# Redesigning a minibinder against SpoVG

The surface this binder covers on SpoVG, a putative bacterial septation protein, is built from β-strands and the loops that flank them. Aromatic and aliphatic side chains lie among lysines, arginines and serines, with some backbone left open to hydrogen bonding.

Target sequence: MEITKVEIRPMRNEGNLKAFCSVIFDDVFIVHSVKVIQGKEGLFVAMPSREVGKGEFRDIAHPIDNDFRLKLEKMVLERYHEEVKKSEEGEEILTEDITL

Starting binder, 66 residues: GEEEEIDEDEEFDFIAIYRDGGEWVAVDFIYKTLKKVKEILSKNVDSYELYYYDEDDDEWKEVELD

Computed backbone of the complex, before any changes:
């Protein structure tokens, strides 16, 4: 099973929800509502969930293999950082052009 | 007041973020009201961050909490 695309929608606020994401597997299956969260110990990836009663929640899609879980987390966070970096570089380029 | 961006009786998708037993938890609410979401969260967690999906602006926005 291959992760073939990670779509990142960064948040532009100061809250701990940093991005809302979608992950595509083998170009044929998509999981929505994958989230990048700023915790006290760093960024982590949360899978989509649903309420199962009395305020308890269960992931509706998640890796079951530990190596795949780490791969998914790493790829999502790498794509998040790439997307944030592109946005920052675009702003820097435009600002320098206007100044000049 | 009426200056709040969210009608408590209108349905939205929400994301809540909180800690449970020292672990970070992010959970989804699908087509719930703010009133119901607050009720559920207040019974189960001491503090949380809440976000809603604004379909008109096609973006997630933070809910201001007291």
């Amino acid at each position: 099973m291959e992760i073939t695309k990670v779509e990142i929608r960064p948040m532009r606020n100061e809250g701990n929800l940093k991005a809302f994401c979608s992950v595509i597997f083998d170009d044929v299956f998509i999981v929505h509502s994958v989230k990048v969260i700023q915790g006290k110990e760093g960024l982590f990836v949360a899978m989509p969930s649903r309420e199962v009663g009395k305020g308890e929640f269960r992931d509706i899609a998640h890796p079951i293999d530990n190596d795949f879980r780490l791969k998914l987390e790493k790829m999502v966070l790498e794509r998040y950082h790439e997307e944030v970096k592109k946005s920052e570089e675009g702003e820097e380029i435009l600002t320098e052009d206007i100044t000049l | 007041g009426e200056e709040e961006e969210i009608d408590e009786d209108e349905e939205f998708d929400f994301i809540a973020i909180y800690r449970d037993g020292g672990e970070w938890v992010a959970v989804d609410f699908i087509y719930k009201t703010l009133k119901k979401v607050k009720e559920i969260l207040s019974k189960n967690v001491d503090s949380y961050e809440l976000y809603y999906y604004d379909e008109d602006d096609d973006e997630w926005k933070e809910v201001e909490l007291d």

All structures and outcomes here are computed, and none comes from an experiment.

The starting binder lays its own strands against this surface. Its I15 and I17 rest on a patch around target L17, its W24 reaches target F44, and its V27 and F29 meet target F57. Binder D28 supplies polar contacts to target S33, K35 and S49. Each mutant is made from the running best, initially this design, and compared with it.

## F29M

F29M, in the binder's second strand, is computed to be strongly unfavorable. The phenylalanine packs against target F57, whereas with methionine the complex cannot be placed reliably. A flexible chain may be a poor substitute for a flat ring here, either against the target or in supporting the binder's own fold.

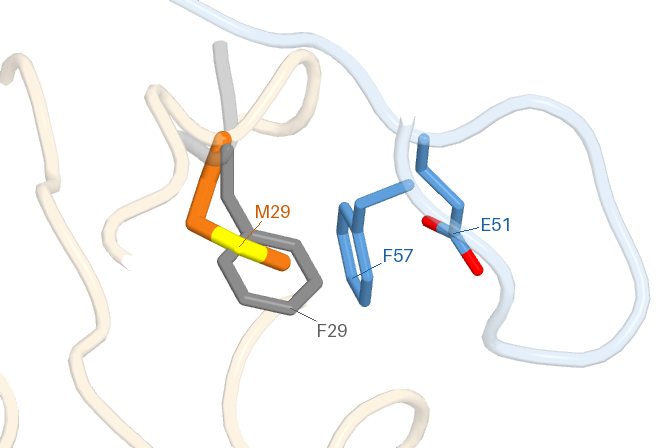
F29M near target E51 and F57, with the old side chain in gray, the new one in orange and target residues in blue. Throughout, dashed lines are the polar contacts of just the one model drawn; a bond that most other predictions lack is treated as absent in the text.

## Y53W

For Y53W, in the third strand, the prediction is essentially no change in binding. Tyrosine only grazes target R9, and the larger indole packs against it. Aromatic rings often pair well with arginine, but this contact seems to add little, and tyrosine stays.

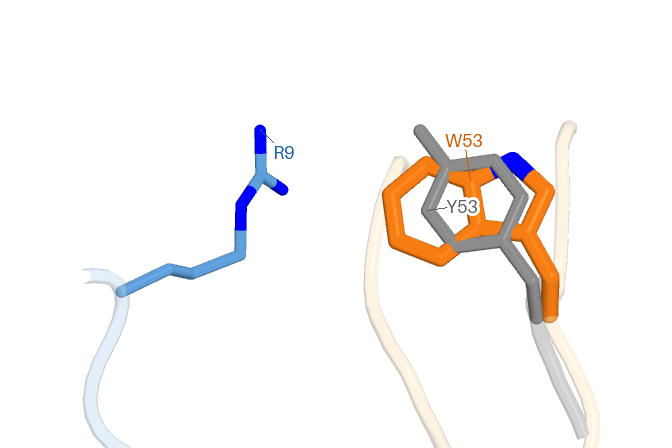
Y53W beside target R9.

## Y18F

Removing a hydroxyl from the first strand with Y18F is predicted to diminish binding. The tyrosine scarcely reaches target F57, while phenylalanine packs on it.

The second strand adjusts too. Binder W24 gains target I37 as binder A26 loses it, and binder V27 picks up target R50. Binder D28 trades earlier hydrogen bonds to target S49 for a backbone-to-backbone one. These exchanges do not clearly explain the loss, and the replacement is dropped.

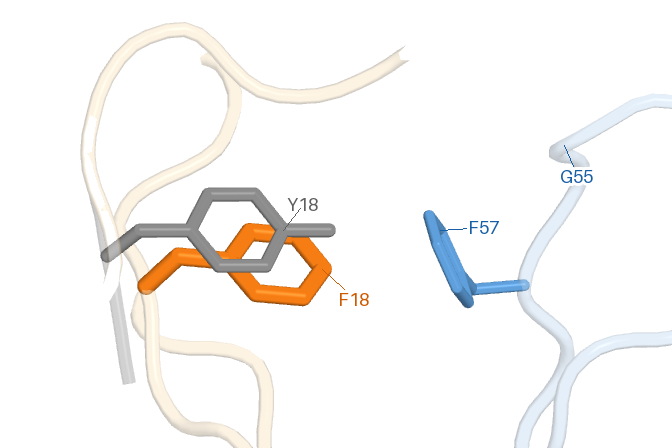
Y18F with target G55 and F57.

## Y18W

Y18W, at the same position, is predicted to boost binding and becomes the running best. Tryptophan also turns the glancing contact with target F57 into real packing, and the second strand adjusts just as it does with phenylalanine. The contacts therefore cannot account for the opposite outcomes. The broader indole may fit better in this design, but that is a guess.

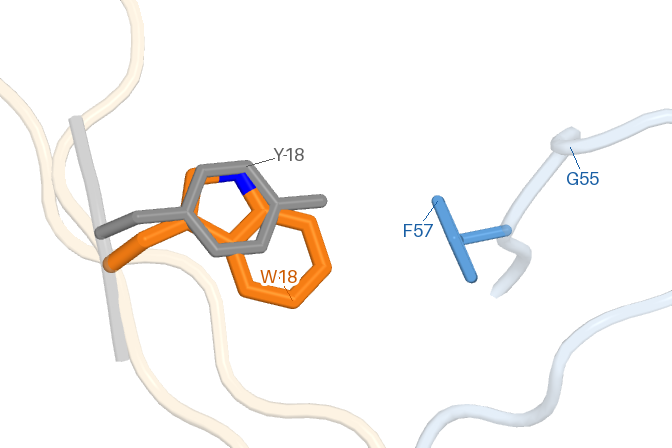
Y18W with target G55 and F57.

## N44K

Binding is expected to stay about the same with N44K, in the binder's helix. Asparagine and lysine both lie against G55 in a target loop. Glycine offers no side chain to pair with, so the added charge plausibly has little to gain. Asparagine is retained.

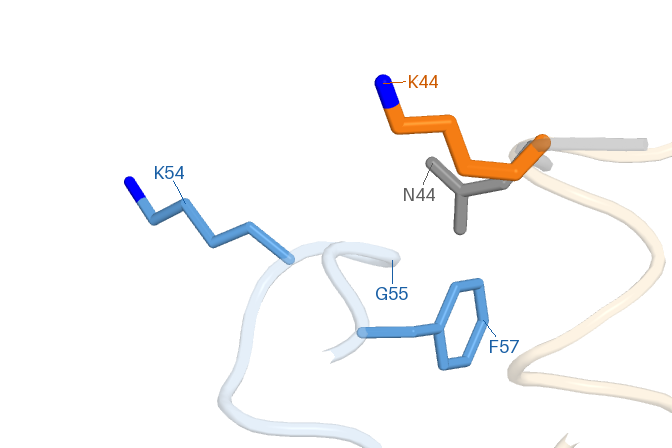
N44K near target K54, G55 and F57.

## R19Y

R19Y, in the first strand, is computed to be roughly neutral. The arginine sits close to target K40, a pairing of like charges, and tyrosine makes only marginal contact with that lysine. Removing the positive charge is apparently not enough to matter, and the running best is unchanged.

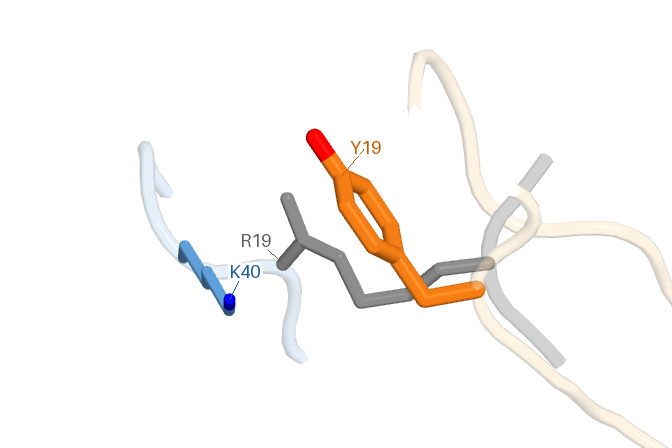
R19Y beside target K40.

## V27H

V27H is expected to hurt badly. The second-strand valine packs on target R50 and F57, and the histidine mutant yields no dependable model of the complex. Valine is compact, nonpolar and well suited to a strand, so a larger, polar ring probably fits this spot poorly.

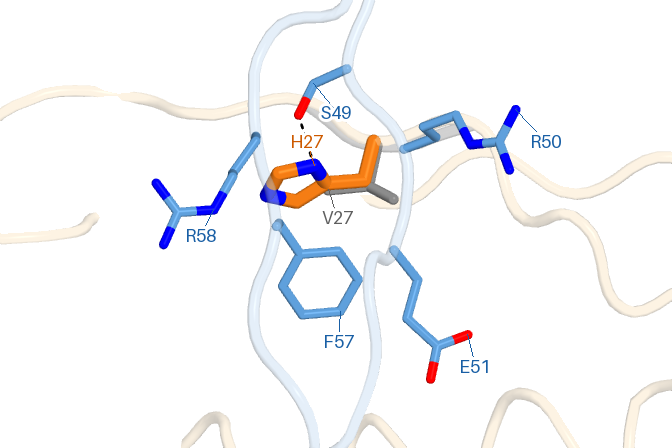
V27H among target S49, R50, E51, F57 and R58.

## I17V

Shortening a first-strand side chain with I17V is computed to be unfavorable. Isoleucine spans target N16, L17 and I37, but valine keeps only I37. The extra carbon appears to provide the reach to the target loop, so isoleucine stays.

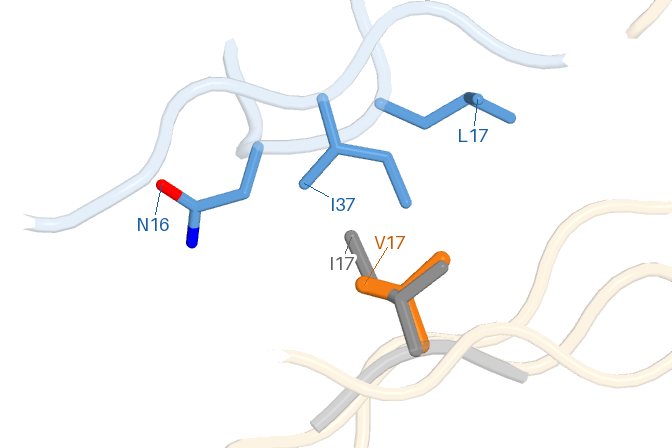
I17V with target N16, L17 and I37.

## D28F

D28F, in the second strand, is predicted to diminish binding sharply. The aspartate hydrogen-bonds to target S33 and forms a salt bridge with target K35, while its backbone pairs with that of target S49. With phenylalanine, no convincing bound arrangement emerges. The ring can replace neither side-chain interaction and probably crowds this polar site.

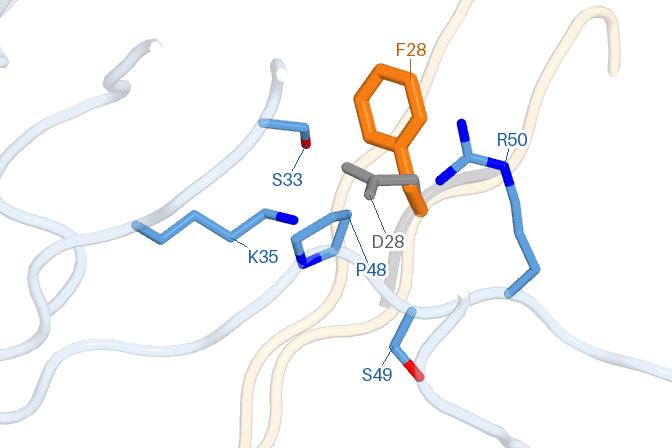
D28F laid onto the earlier design's pose, with target S33, K35, P48, S49 and R50.

## D28S

The smaller replacement D28S is also computed to be strongly unfavorable, and the binder's placement again becomes uncertain. Serine can hydrogen-bond, but it is shorter than aspartate and has no charge to offer target K35. Bulk alone thus seems an insufficient explanation at this position, which points to the carboxylate itself. Aspartate remains.

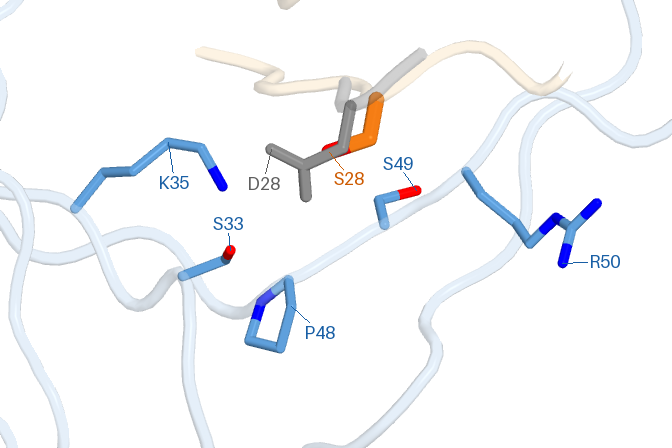
D28S with target S33, K35, P48, S49 and R50.

## R19E

Reversing the charge with R19E is expected to help, and this mutant takes over as the running best. The like-charge pairing with target K40 disappears, although glutamate makes no persistent target contact of its own. Elsewhere, binder A26 gains a backbone hydrogen bond with target S49, and binder I15 loses its packing on target L17.

Tyrosine also removes the positive charge, without benefit, so relief of repulsion is unlikely to be the whole story. Longer-range attraction to this lysine-bearing surface may contribute, as may the improved backbone pairing.

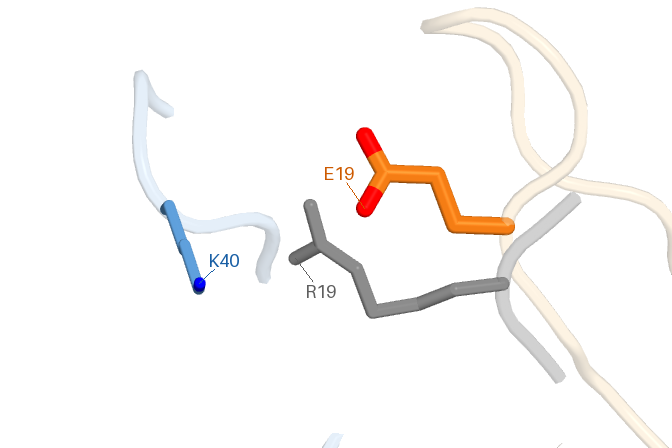
R19E near target K40.

## I15V/E62L

Together, I15V and E62L are computed to be favorable, and both enter the running best. In the first strand, valine preserves isoleucine's packing on target F20 and K35. In the fourth, glutamate brushes target N13 and G15, while leucine brushes only N13. So little changes at the interface that the contacts do not explain the gain, and neither replacement is tested alone.

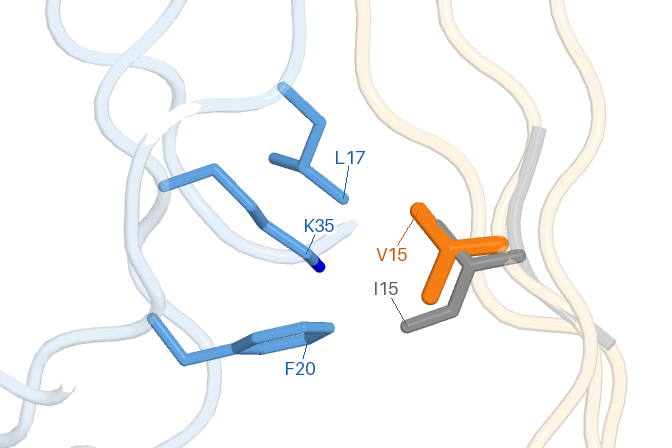
I15V with target L17, F20 and K35.

## D28S on the updated binder

Made on this newer background, D28S is predicted to diminish binding, though less severely than before. This time the complex can be modelled. Serine keeps the backbone pairing with target S49 and adds one with target E51, on which binder V27 and F29 now also pack. The hydrogen bond to target S33 and the salt bridge to target K35 are gone, however, and the new contacts seem unable to compensate. The running best keeps aspartate.

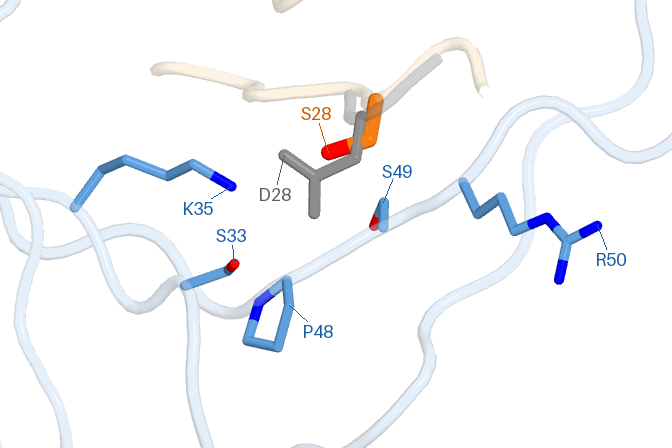
D28S in the updated binder, with target S33, K35, P48, S49 and R50.

## W18F/I30E

The pair W18F/I30E is expected to make little difference and is not carried forward. Phenylalanine packs on target F57 as tryptophan does. In the second strand, glutamate forms a salt bridge with target R50, which isoleucine hardly touches. Given the earlier results at binder position 18, a loss and a gain could be cancelling, or both replacements could be neutral here.

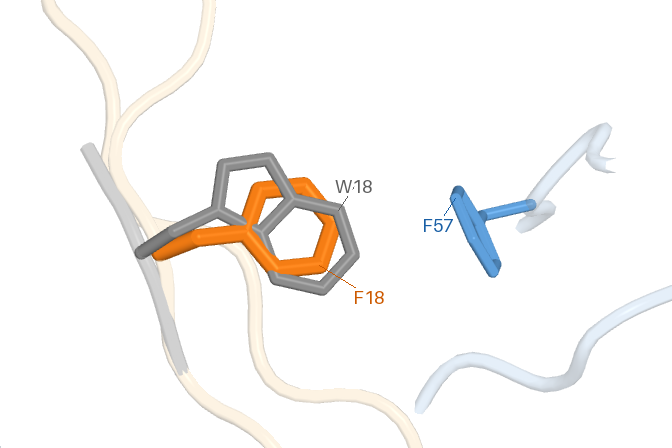
W18F against target F57.

## V25H

V25H leaves predicted binding about where it was. Both valine and histidine make only fleeting contact with target I37, and neighboring binder A26 loses its backbone hydrogen bond to target S49. This second-strand position seems much more tolerant of histidine than position 27, perhaps because it is so little engaged. Valine is kept.

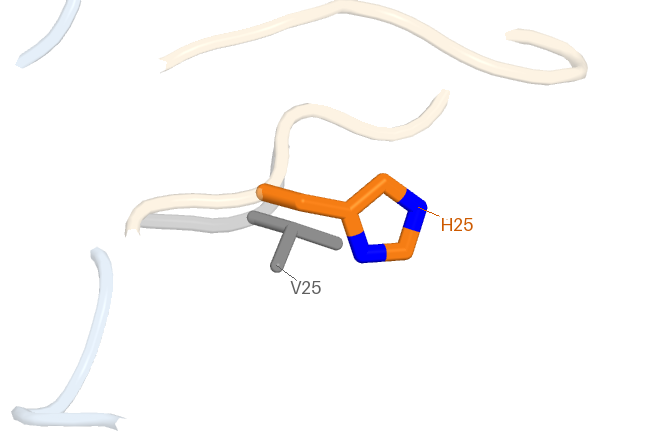
V25H, with no target residue close enough to be drawn.

## I30E

Alone, I30E is computed to be about neutral and is not adopted. Glutamate again replaces a faint contact with a salt bridge to target R50. Exposed ion pairs often barely repay the cost of shedding water, which may be the case here.

This result also suggests that W18F costs little in the paired mutant. Tryptophan's advantage over phenylalanine may therefore depend on the rest of the binder.

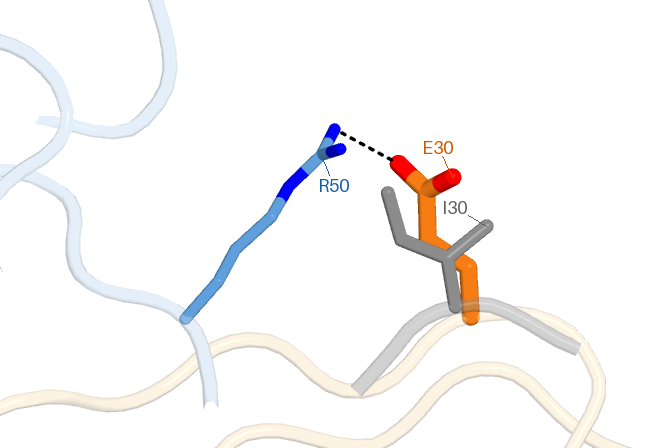
I30E beside target R50.

## A26W/V27T

A large loss of binding is predicted for A26W/V27T, in the second strand. Alanine packs on target K35 and pairs with the backbone of target S49. Tryptophan instead reaches target I37, F44 and A46, hydrogen-bonds to the backbone of target M47, and still bonds to S49 through its own backbone. Threonine retains target F57 but gives up valine's packing on target S49 and R50.

The effects spread. Binder D28 gains contacts with target P48 and S49, and binder E49 with target G15. Meanwhile the helix residues I40 and N44 lose target F57 and G55, and binder Y51 loses its hydrogen bond to the backbone of target N16.

The bulky indole may shift the binder, or the polar threonine may weaken a nonpolar contact. The two cannot be separated here, and neither is kept.

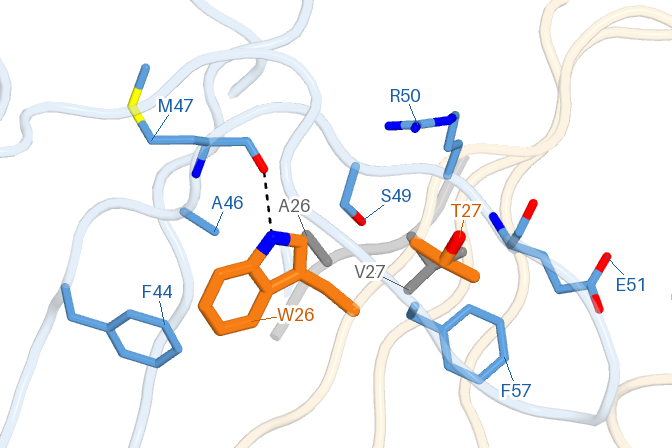
A26W/V27T with target F44, A46, M47, S49, R50, E51 and F57.

## G22I

No appreciable change in binding is expected from G22I. Neither glycine nor isoleucine makes lasting contact with the target from this binder loop, so the added nonpolar surface seems to have no partner. Glycine stays.

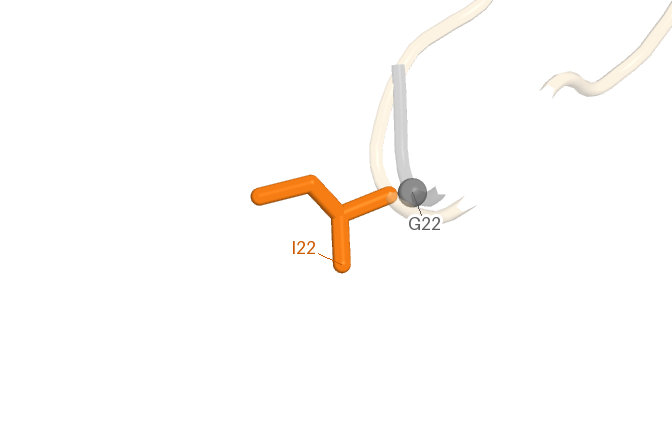
G22I, with no target residue near enough to be drawn.

## The resulting design

The overall best carries I15V/Y18W/R19E/E62L. It is predicted to bind far better than the starting design, and its interface is modelled with confidence.

Final binder: GEEEEIDEDEEFDFVAIWEDGGEWVAVDFIYKTLKKVKEILSKNVDSYELYYYDEDDDEWKLVELD

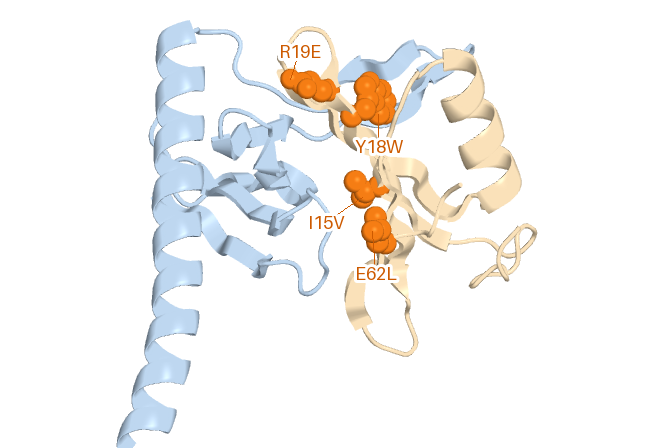
The whole final complex, with the target in pale blue, the binder in pale orange and the side chains that differ from the start as orange spheres.

## What this surface asks of a binder

The predictions favor a binder strand that pairs with the backbone of target S49, here through A26 and D28. The clearest side-chain preference is for aspartate at binder position 28, where it meets target S33 and K35. Both serine and phenylalanine fare worse there.

Around target F57, the models favor aromatic residues at binder positions 18 and 29 and a compact nonpolar valine at 27. Tryptophan is the safest choice at 18, although phenylalanine appears tolerated in the later background. Binder position 17 prefers isoleucine's reach across target N16, L17 and I37, while valine suffices at 15 against target F20 and K35. Near target K40, glutamate at binder position 19 is favored over arginine or tyrosine.

Binder W24 on target I37, G39 and F44, binder E49 and Y51 along the target loop around N16, and binder W60 on target M11 and F20 complete the main modelled interface. None of these is varied, so their preferences remain untested.

The predictions argue against methionine at binder position 29, histidine at 27, and combining a bulky 26 with a polar 27. They also give little reason to add contacts at the rim, since neither packing on target R9 nor a salt bridge to target R50 improves computed binding.